# Fitting a nanobody to a helix and a strand

The site on this DUF2493 domain-containing protein from Bacillaceae poses a mixed chemical problem. A helix carrying both charges lies beside strands that offer greasy side chains and polar backbone. A binder has to cover the greasy parts without leaving polar groups unpartnered.

Target sequence: MVRVIIAGSRTFKDYDLLERETIDFLKDYRPSQVEVVSGTAEGADLLGEEFAKKKGCKIKRFFPNWDNLGKTAGYIRNGEMARYADKCIVFWNCISRGSEQMINIATREGLDLKVVKY

Starting nanobody: DVQLQASGGGSVQAGGSLRLSCVASQNLPVRWLRGWYRQVPGSQRERVALIINDVEIYAGSVEGRFTISRDNAKNSIYLQMNNLKPEDSAVYYCRALRKGDYWGQGTQVTVSS

A model of the two together, with the target as the first chain:
């Protein structure tokens, strides 16, 4: 079982780009061997869940505790995902600070990381 | 721990070029995030350029003018800066990130009109 974070900007809408780049990133694995790790945010996270459903991958969701943690909820949730996962693909408009944060966290945790500019 | 030594800064007139270098105390394999940031007094450091697994990412204000590169044999990270503008004046810091987050000491770039 390989665990892949599919993350990116909240404004990301290009499912075809996500599908193509994610298939390439996971080319050594069958869908039954893949668990997609989702942060449940709008944009790339939800399109990553759509990818998992269409391809027959498992899904593992991590929900931020906005009510108790406020601004740090997303950061803490991203750290939890990075400690759980093996691989991370990020779809980044090169502006989103949340995507930059995910990239930094994945790098610090030693994940196999791919960044896709859009 | 990784130590980074930045160099190559200086004074140049607008339209000129400079090449910044950053030498690491150990090898930086491709999986390390490498970058250049800059800071004007009173402001936070801002991202100028990153390289991650051969993907180059630039701030909009420098795209087309600056090029980040690396030389693994020399444990070095470079920033080629062309068509420099007065607003590019800042202290430039190199960065390397993997398990730890390492910064160079900075090198001053001053662009006069």
């Amino acid at each position: 079982m390989v665990r892949v974070i599919i993350a990116g900007s909240r404004t990301f809408k290009d499912y075809d780009l996500l599908e193509r780049e994610t298939i390439d990133f996971l080319k050594d694995y069958r869908p039954s061997q893949v668990e997609v790790v989702s942060g449940t945010a709008e944009g790339a996270d939800l399109l990553g869940e759509e990818f998992a459903k269409k391809k027959g991958c498992k899904i593992k969701r991590f929900f931020p505790n906005w009510d108790n943690l406020g601004k740090t909820a997303g950061y803490i949730r991203n750290g939890e995902m990075a400690r759980y996962a093996d691989k991370c693909i990020v779809f980044w408009n090169c502006i989103s600070r949340g995507s930059e944060q995910m990239i930094n966290i994945a790098t610090r945790e030693g994940l196999d990381l791919k960044v896709v500019k859009y | 721990d990784v130590q980074l030594q930045a160099s190559g800064g200086g004074s140049v007139q607008a339209g000129g070029s400079l090449r910044l270098s950053c030498v690491a105390s150990q090898n930086l394999p491709v999986r390390w995030l490498r970058g250049w940031y800059r800071q004007v007094p009173g402001s936070q450091r801002e991202r100028v350029a990153l390289i991650i697994n051969d993907v180059e990412i630039y701030a909009g204000s420098v795209e087309g003018r600056f090029t980040i590169s690396r030389d693994n044999a020399k444990n070095s990270i470079y920033l080629q800066m062309n068509n420099l503008k007065p607003e590019d004046s800042a202290v430039y810091y190199c960065r390397a990130l993997r398990k730890g987050d390492y910064w160079g000491q900075g090198t001053q770039v001053t662009v006069s009109s």

All structures and outcomes here come from computed predictions, not measurements. Numbering is sequential along each chain, with no antibody scheme. Each round makes its replacements together in the running best, initially the starting nanobody.

## Round 1: arginine 31 to histidine, leucine 97 to threonine, arginine 98 to glutamine

How does the nanobody take these CDR1 and CDR3 replacements? Predicted binding is much weaker, with no reliable pose. Leu97 originally rests against the target's helix at Asn104, Thr107 and Arg108. Smaller, more polar threonine may cover it poorly, though the other replacements could also matter.

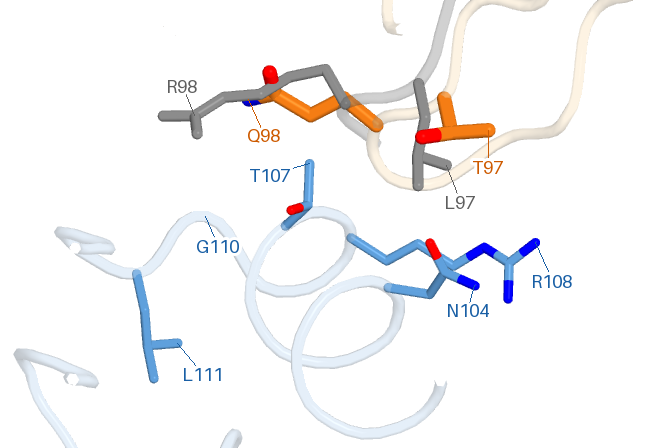
Leucine 97 to threonine and arginine 98 to glutamine on the earlier pose, with old side chains gray, new ones orange and target residues, including Thr107 and Arg108, blue. Each close-up shows one of several predicted models, with close polar atoms joined by dashes; the description keeps to bonds found in a majority of the models.

## Round 2: leucine 50 to proline, lysine 99 to isoleucine

What follows from this pair? It is predicted to be very harmful, leaving the pose uncertain. Leu50 lies against the target's Trp92, while Lys99 only grazes the target's Arg108. Proline could both remove the tryptophan's partner and distort CDR2.

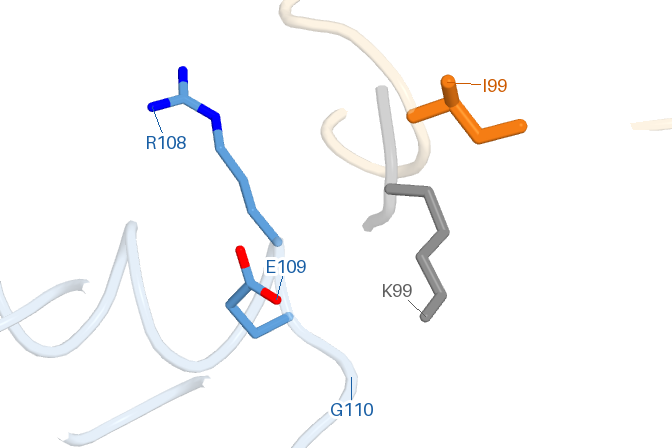
Lysine 99 to isoleucine on the earlier pose, near target Arg108 and Glu109.

## Round 3: arginine 31 to lysine, glutamate 56 to aspartate, arginine 98 to serine

What happens when all three side chains shrink? Predicted binding is much stronger, and this becomes the running best. Asp56 keeps the backbone hydrogen bond to the target's Lys117, and Ile52 gains contact with the target's Ile103. Lys31 has no steady partner, and Ser98 gives up a backbone bond to the target's Arg108. Less positive charge near that arginine may help, but no replacement is isolated.

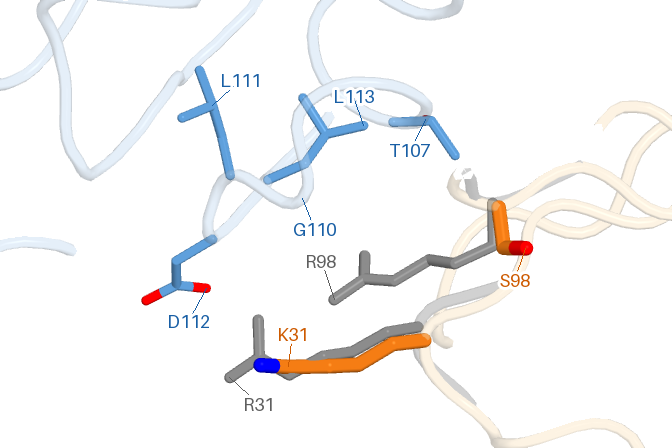
Arginine 98 to serine and arginine 31 to lysine, near target Thr107 and Gly110.

## Round 4: valine 55 to serine, aspartate 56 to lysine, serine 98 to arginine

How does added positive charge fare? The set is predicted to be very harmful. Positions 55 and 56 both lose the target's Lys117, and Ile52 loses the target's Ile103. Lys56 may be repelled by Lys117, while the restored Arg98 makes only glancing contacts.

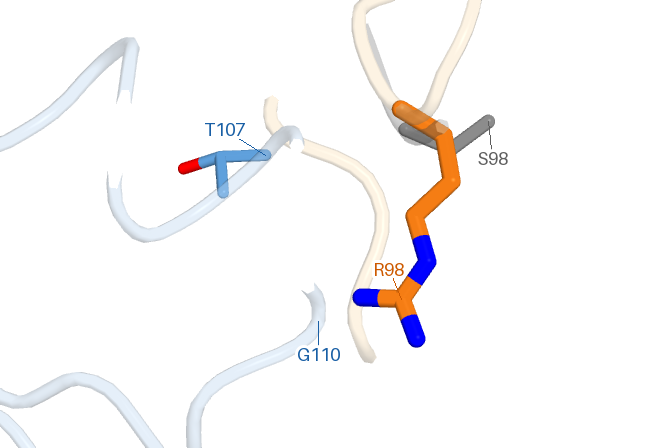
Serine 98 to arginine, near target Thr107 and Gly110.

## Round 5: arginine 95 to tyrosine, leucine 97 to glutamine

What do two neutral replacements do in CDR3? Predicted binding is far weaker, and no dependable pose emerges. Tyrosine removes a like charge near the target's Arg108, but any relief may be outweighed by losing Leu97's greasy contact with the helix.

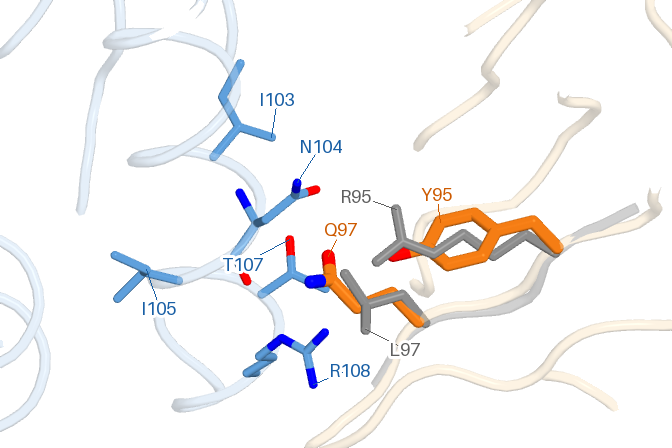
Arginine 95 to tyrosine and leucine 97 to glutamine on the earlier pose, near target Asn104 and Arg108.

## Round 6: leucine 33 to methionine, isoleucine 57 to leucine, aspartate 101 to isoleucine

How do three hydrophobic replacements fare? They are predicted to be very harmful, and the pose is unresolved. Isoleucine cannot make Asp101's salt bridge with the target's Arg108. Leucine may also fit differently where Ile57 meets the target's Trp92, Cys94 and Lys117.

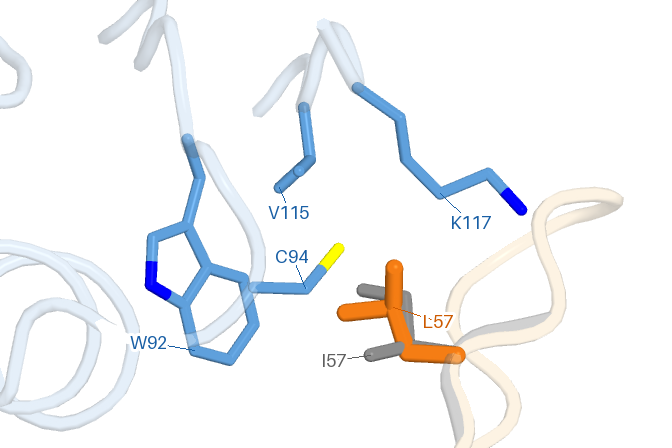
Isoleucine 57 to leucine on the earlier pose, near target Trp92, Cys94 and Lys117.

## Round 7: arginine 34 to lysine, isoleucine 52 to valine, asparagine 53 to glycine

What comes of trimming CDR1 and CDR2? Predicted binding is stronger, giving a new running best. Val52 keeps isoleucine's contacts with the target's Ile103, Leu113 and Val115. Gly53 loses asparagine's hydrogen bond to the Leu113 backbone, and position 34 has no steady partner before or after. These contacts do not explain the gain.

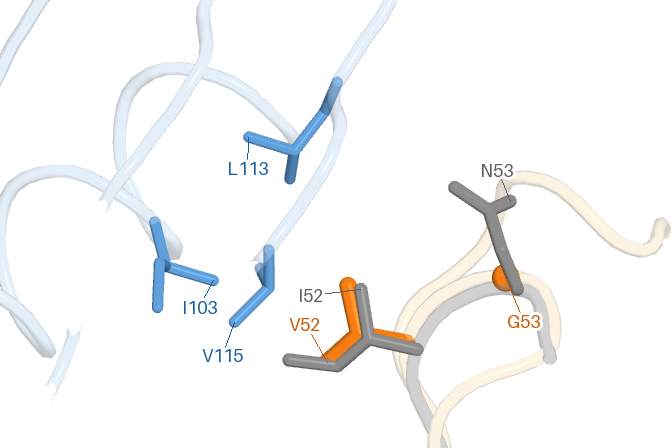
Isoleucine 52 to valine and asparagine 53 to glycine, near target Ile103, Leu113 and Val115.

## Round 8: aspartate 54 to glycine, valine 55 to serine

How do these CDR2 neighbors respond? The pair is predicted to be helpful and joins the running best. Position 55 trades contact with the target's Lys117 for contact with the target's Val115, including a hydrogen bond to its backbone. Gly53 now bonds to that backbone too. Gly54 has no steady partner, but adjacent glycines may let the loop approach the strand, which could explain why Ser55 makes no such bond in round 4.

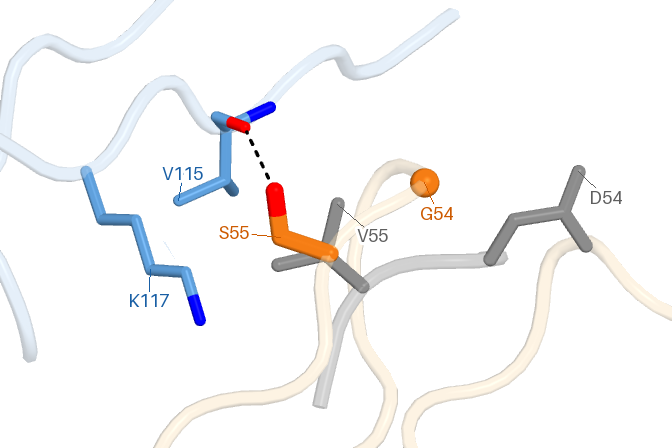
Valine 55 to serine and aspartate 54 to glycine, near target Val115 and Lys117.

## Round 9: valine 52 to leucine, serine 55 to glycine, serine 98 to asparagine

What does this redistribution of bulk do? Predicted binding is much weaker. Leu52 loses the target's Ile103, and neither Gly53 nor Gly55 bonds to the target's Val115, suggesting a poorer fit along the strand. Lys31 also loses a hydrogen bond that it makes to the target's Gly110 backbone in the running best.

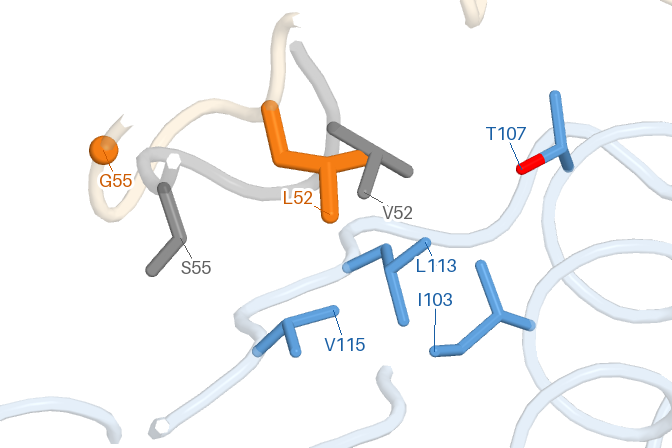
Valine 52 to leucine and serine 55 to glycine, near target Ile103 and Val115.

## Round 10: serine 55 to asparagine, leucine 97 to phenylalanine, aspartate 101 to tryptophan

What about larger side chains? These are predicted to be very harmful, with no trustworthy pose. The aromatic rings may crowd the target's helix, and tryptophan cannot form the salt bridge to its Arg108.

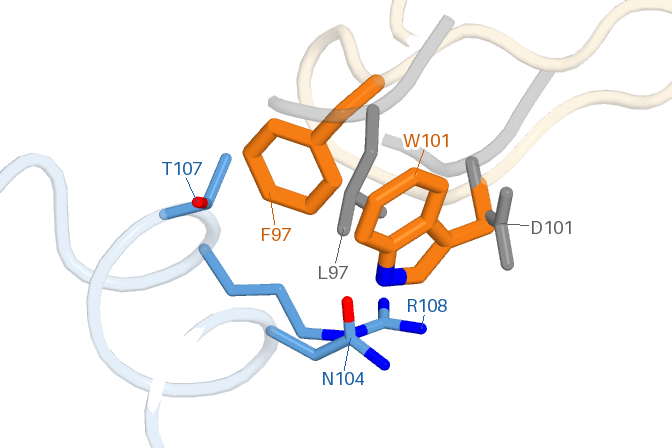
Leucine 97 to phenylalanine and aspartate 101 to tryptophan on the earlier pose, near target Asn104 and Arg108.

## Round 11: serine 98 to proline, lysine 99 to threonine

How does CDR3 take this pair? Predicted binding is far weaker. Old and new residues alike only brush the target near Arg108, so contacts explain little. Proline may restrict the loop's shape.

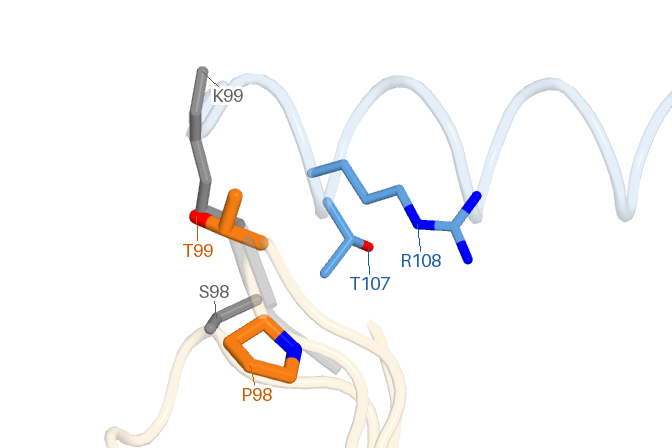
Serine 98 to proline and lysine 99 to threonine, near target Thr107 and Arg108.

## Round 12: valine 52 to isoleucine, glycine 53 to asparagine, lysine 99 to arginine

What if two starting residues return alongside an arginine? The combination is predicted to be very harmful. Ile52 and Asn53 regain the target's Leu113, and Ile57 reaches the target's Val115, but positions 53 and 55 lose their hydrogen bonds to Val115. Those bonds may be worth more than the added contacts.

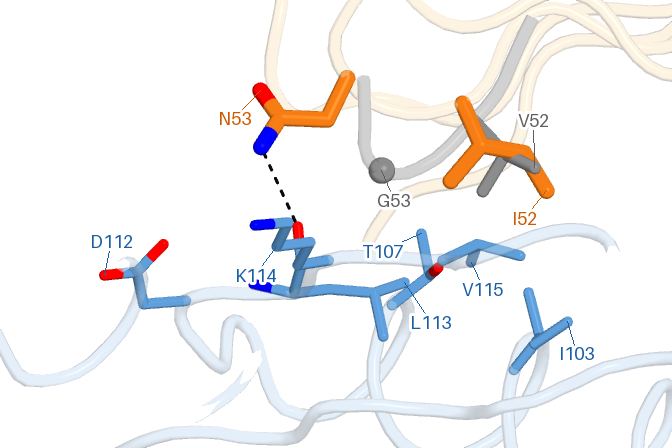
Valine 52 to isoleucine and glycine 53 to asparagine, near target Leu113 and Val115.

## Round 13: leucine 33 to isoleucine, serine 55 to proline, aspartate 101 to glutamine

What does one replacement in each CDR bring? Much weaker binding is predicted, without a settled pose. Proline has no hydrogen bond donor for the target's Val115, and glutamine has no charge for the target's Arg108. Either could contribute, as could reshaping Leu33, which skims the helix.

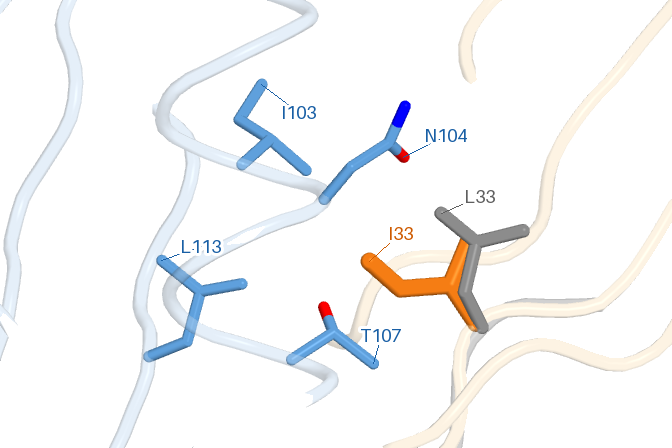
Leucine 33 to isoleucine on the earlier pose, near target Ile103, Asn104 and Thr107.

## Round 14: serine 55 to valine, serine 98 to leucine

How do greasy residues compare with these serines? Predicted binding falls steeply. Val55 touches the target's Val115 and Lys117, and Leu98 meets the target's Thr107. However, serine's hydrogen bond to Val115 disappears, as does Val52's contact there, and the added packing apparently does not compensate.

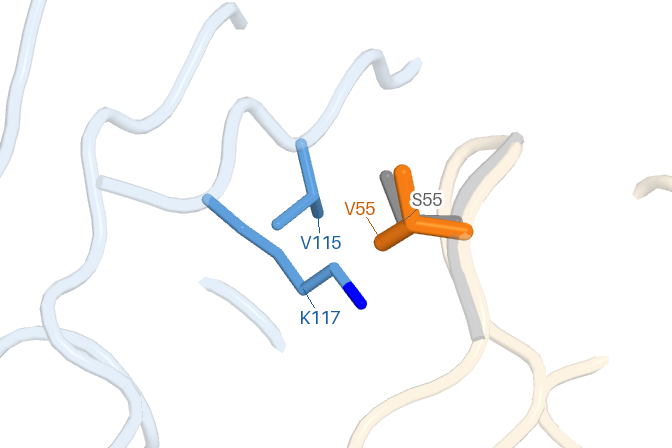
Serine 55 to valine, near target Val115 and Lys117.

## Round 15: lysine 31 to valine, valine 52 to asparagine, isoleucine 57 to valine

What results when valines come and go? The set is predicted to be very harmful, and placement becomes uncertain. Asparagine puts a polar amide where Val52 meets the target's greasy Ile103 and Val115. The shorter residues at 31 and 57 may also fall short of the target's Gly110 and Trp92, respectively.

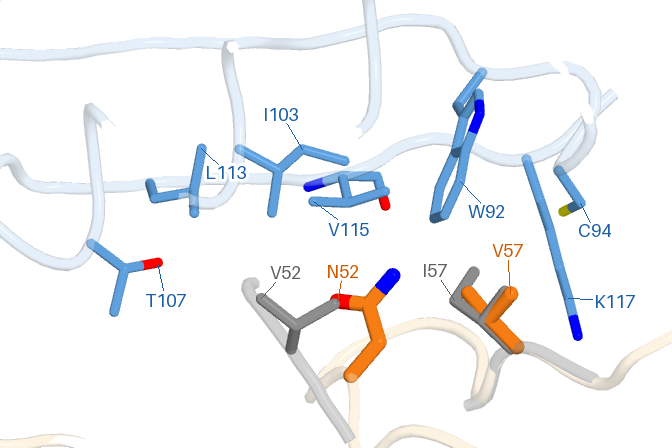
Valine 52 to asparagine and isoleucine 57 to valine on the earlier pose, near target Trp92, Ile103 and Val115.

## Round 16: serine 55 to leucine, isoleucine 57 to aspartate, aspartate 101 to tyrosine

Does it matter where the negative charge sits? With these replacements, predicted binding is far weaker and no reliable pose remains. Asp57 might suit the target's Lys117 but is a poor partner for its Trp92. Ser55's hydroxyl and Asp101's salt bridge go too.

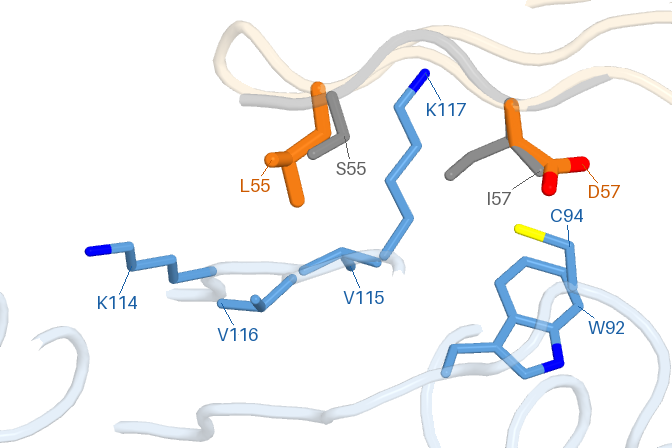
Isoleucine 57 to aspartate and serine 55 to leucine on the earlier pose, near target Trp92, Val115 and Lys117.

## Round 17: serine 55 to glycine, leucine 97 to serine, lysine 99 to isoleucine

How does this lighter trio fare? It is predicted to be very harmful, leaving the pose in doubt. Removing Ser55's hydroxyl and Leu97's bulk may loosen the hold on the target's strand and helix at once.

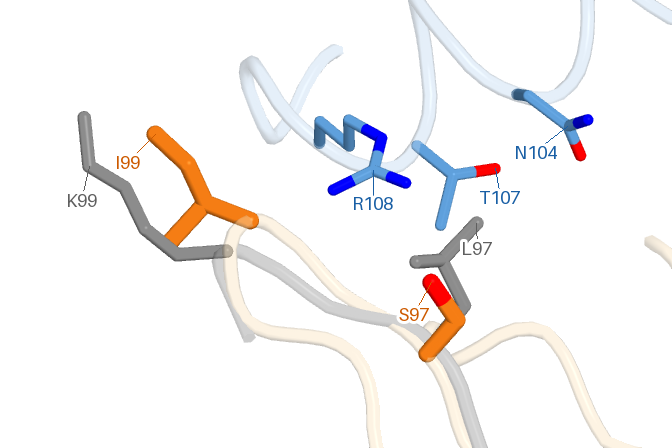
Lysine 99 to isoleucine and leucine 97 to serine on the earlier pose, near target Thr107 and Arg108.

## Round 18: leucine 33 to serine, leucine 97 to glutamine, lysine 99 to tryptophan

What if two leucines turn polar as a ring arrives? Predicted binding is much weaker, with no convincing pose. Both leucines face the target's helix around Asn104 and Thr107, so lost hydrophobic cover is a plausible cause.

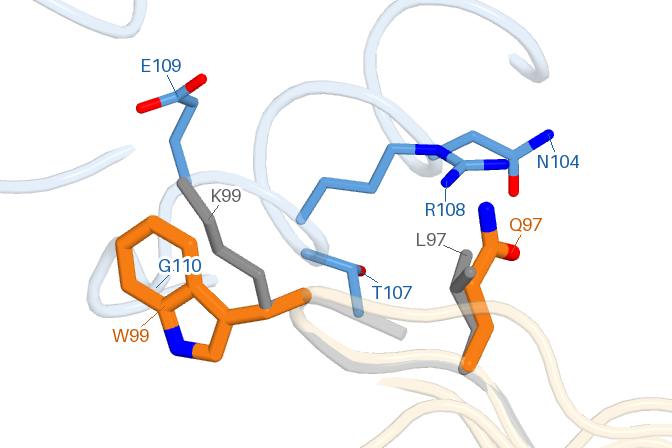
Lysine 99 to tryptophan and leucine 97 to glutamine on the earlier pose, near target Thr107 and Arg108.

## Round 19: lysine 31 to glycine, leucine 33 to methionine, leucine 97 to phenylalanine

What if those leucines change but stay hydrophobic? The set is predicted to be very harmful. Met33 and Phe97 both touch the target's Thr107, but Gly31 loses the target's Gly110 and the nanobody shifts. Framework Arg47 leaves the target's Trp92, Cys94 and Glu100 to bond with its Asn104. New backbone bonds from CDR2 apparently cannot offset these losses.

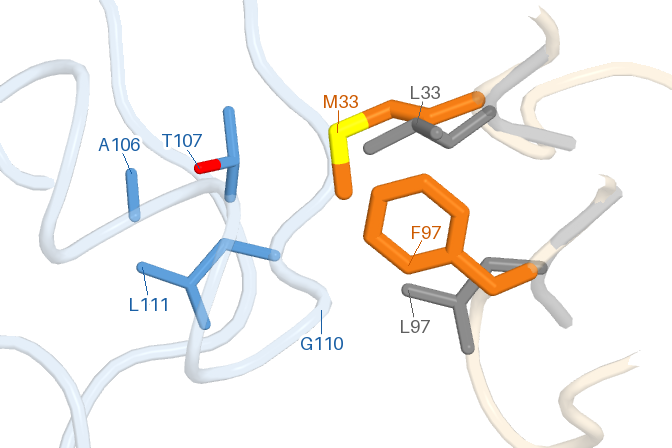
Leucine 33 to methionine and leucine 97 to phenylalanine near target Thr107 and Gly110, with the old binder laid onto the new pose.

## What this target wants

The best design is that of round 8, which also carries the replacements from rounds 3 and 7. Its interface is modelled with confidence, and its predicted binding is much stronger than the starting nanobody's.

Final nanobody: DVQLQASGGGSVQAGGSLRLSCVASQNLPVKWLKGWYRQVPGSQRERVALIVGGSDIYAGSVEGRFTISRDNAKNSIYLQMNNLKPEDSAVYYCRALSKGDYWGQGTQVTVSS

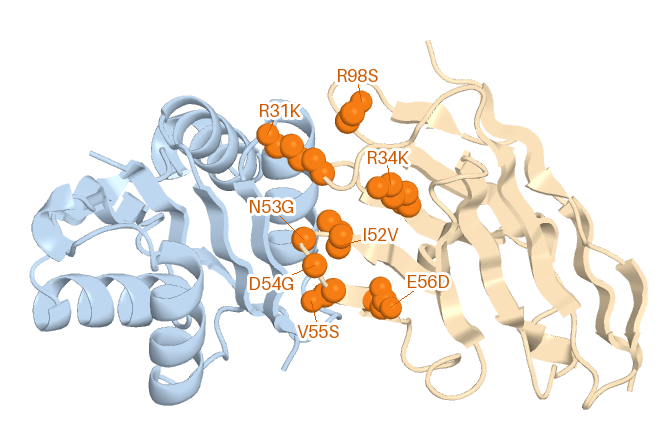
The final complex, with the target pale blue, the binder pale orange and side chains that differ from the start as orange spheres.

Along the target's strands, the predictions favor a compact CDR2. Small, hydrophobic Val52 covers the target's Ile103 and Val115, while Gly53 and Ser55, flanking Gly54, bond to the Val115 backbone. Asp56 uses its own backbone to hold the target's Lys117. Greasy Leu50 and Ile57 meet the target's Trp92, as does Arg47, which also bonds to the target's Cys94 backbone and pairs with its Glu100.

At the helix, they favor aliphatic Leu97, a negative charge at 101 for the target's Arg108 and small Ser98, with Lys31 reaching the target's Gly110 just beyond.

They disfavor designs with polar or aromatic residues at 97, a neutral residue at 101, replacements for Ile57, prolines in the binding loops, or added CDR2 bulk that costs the bonds to Val115. Because every round changes several residues, these preferences are inferences from combinations.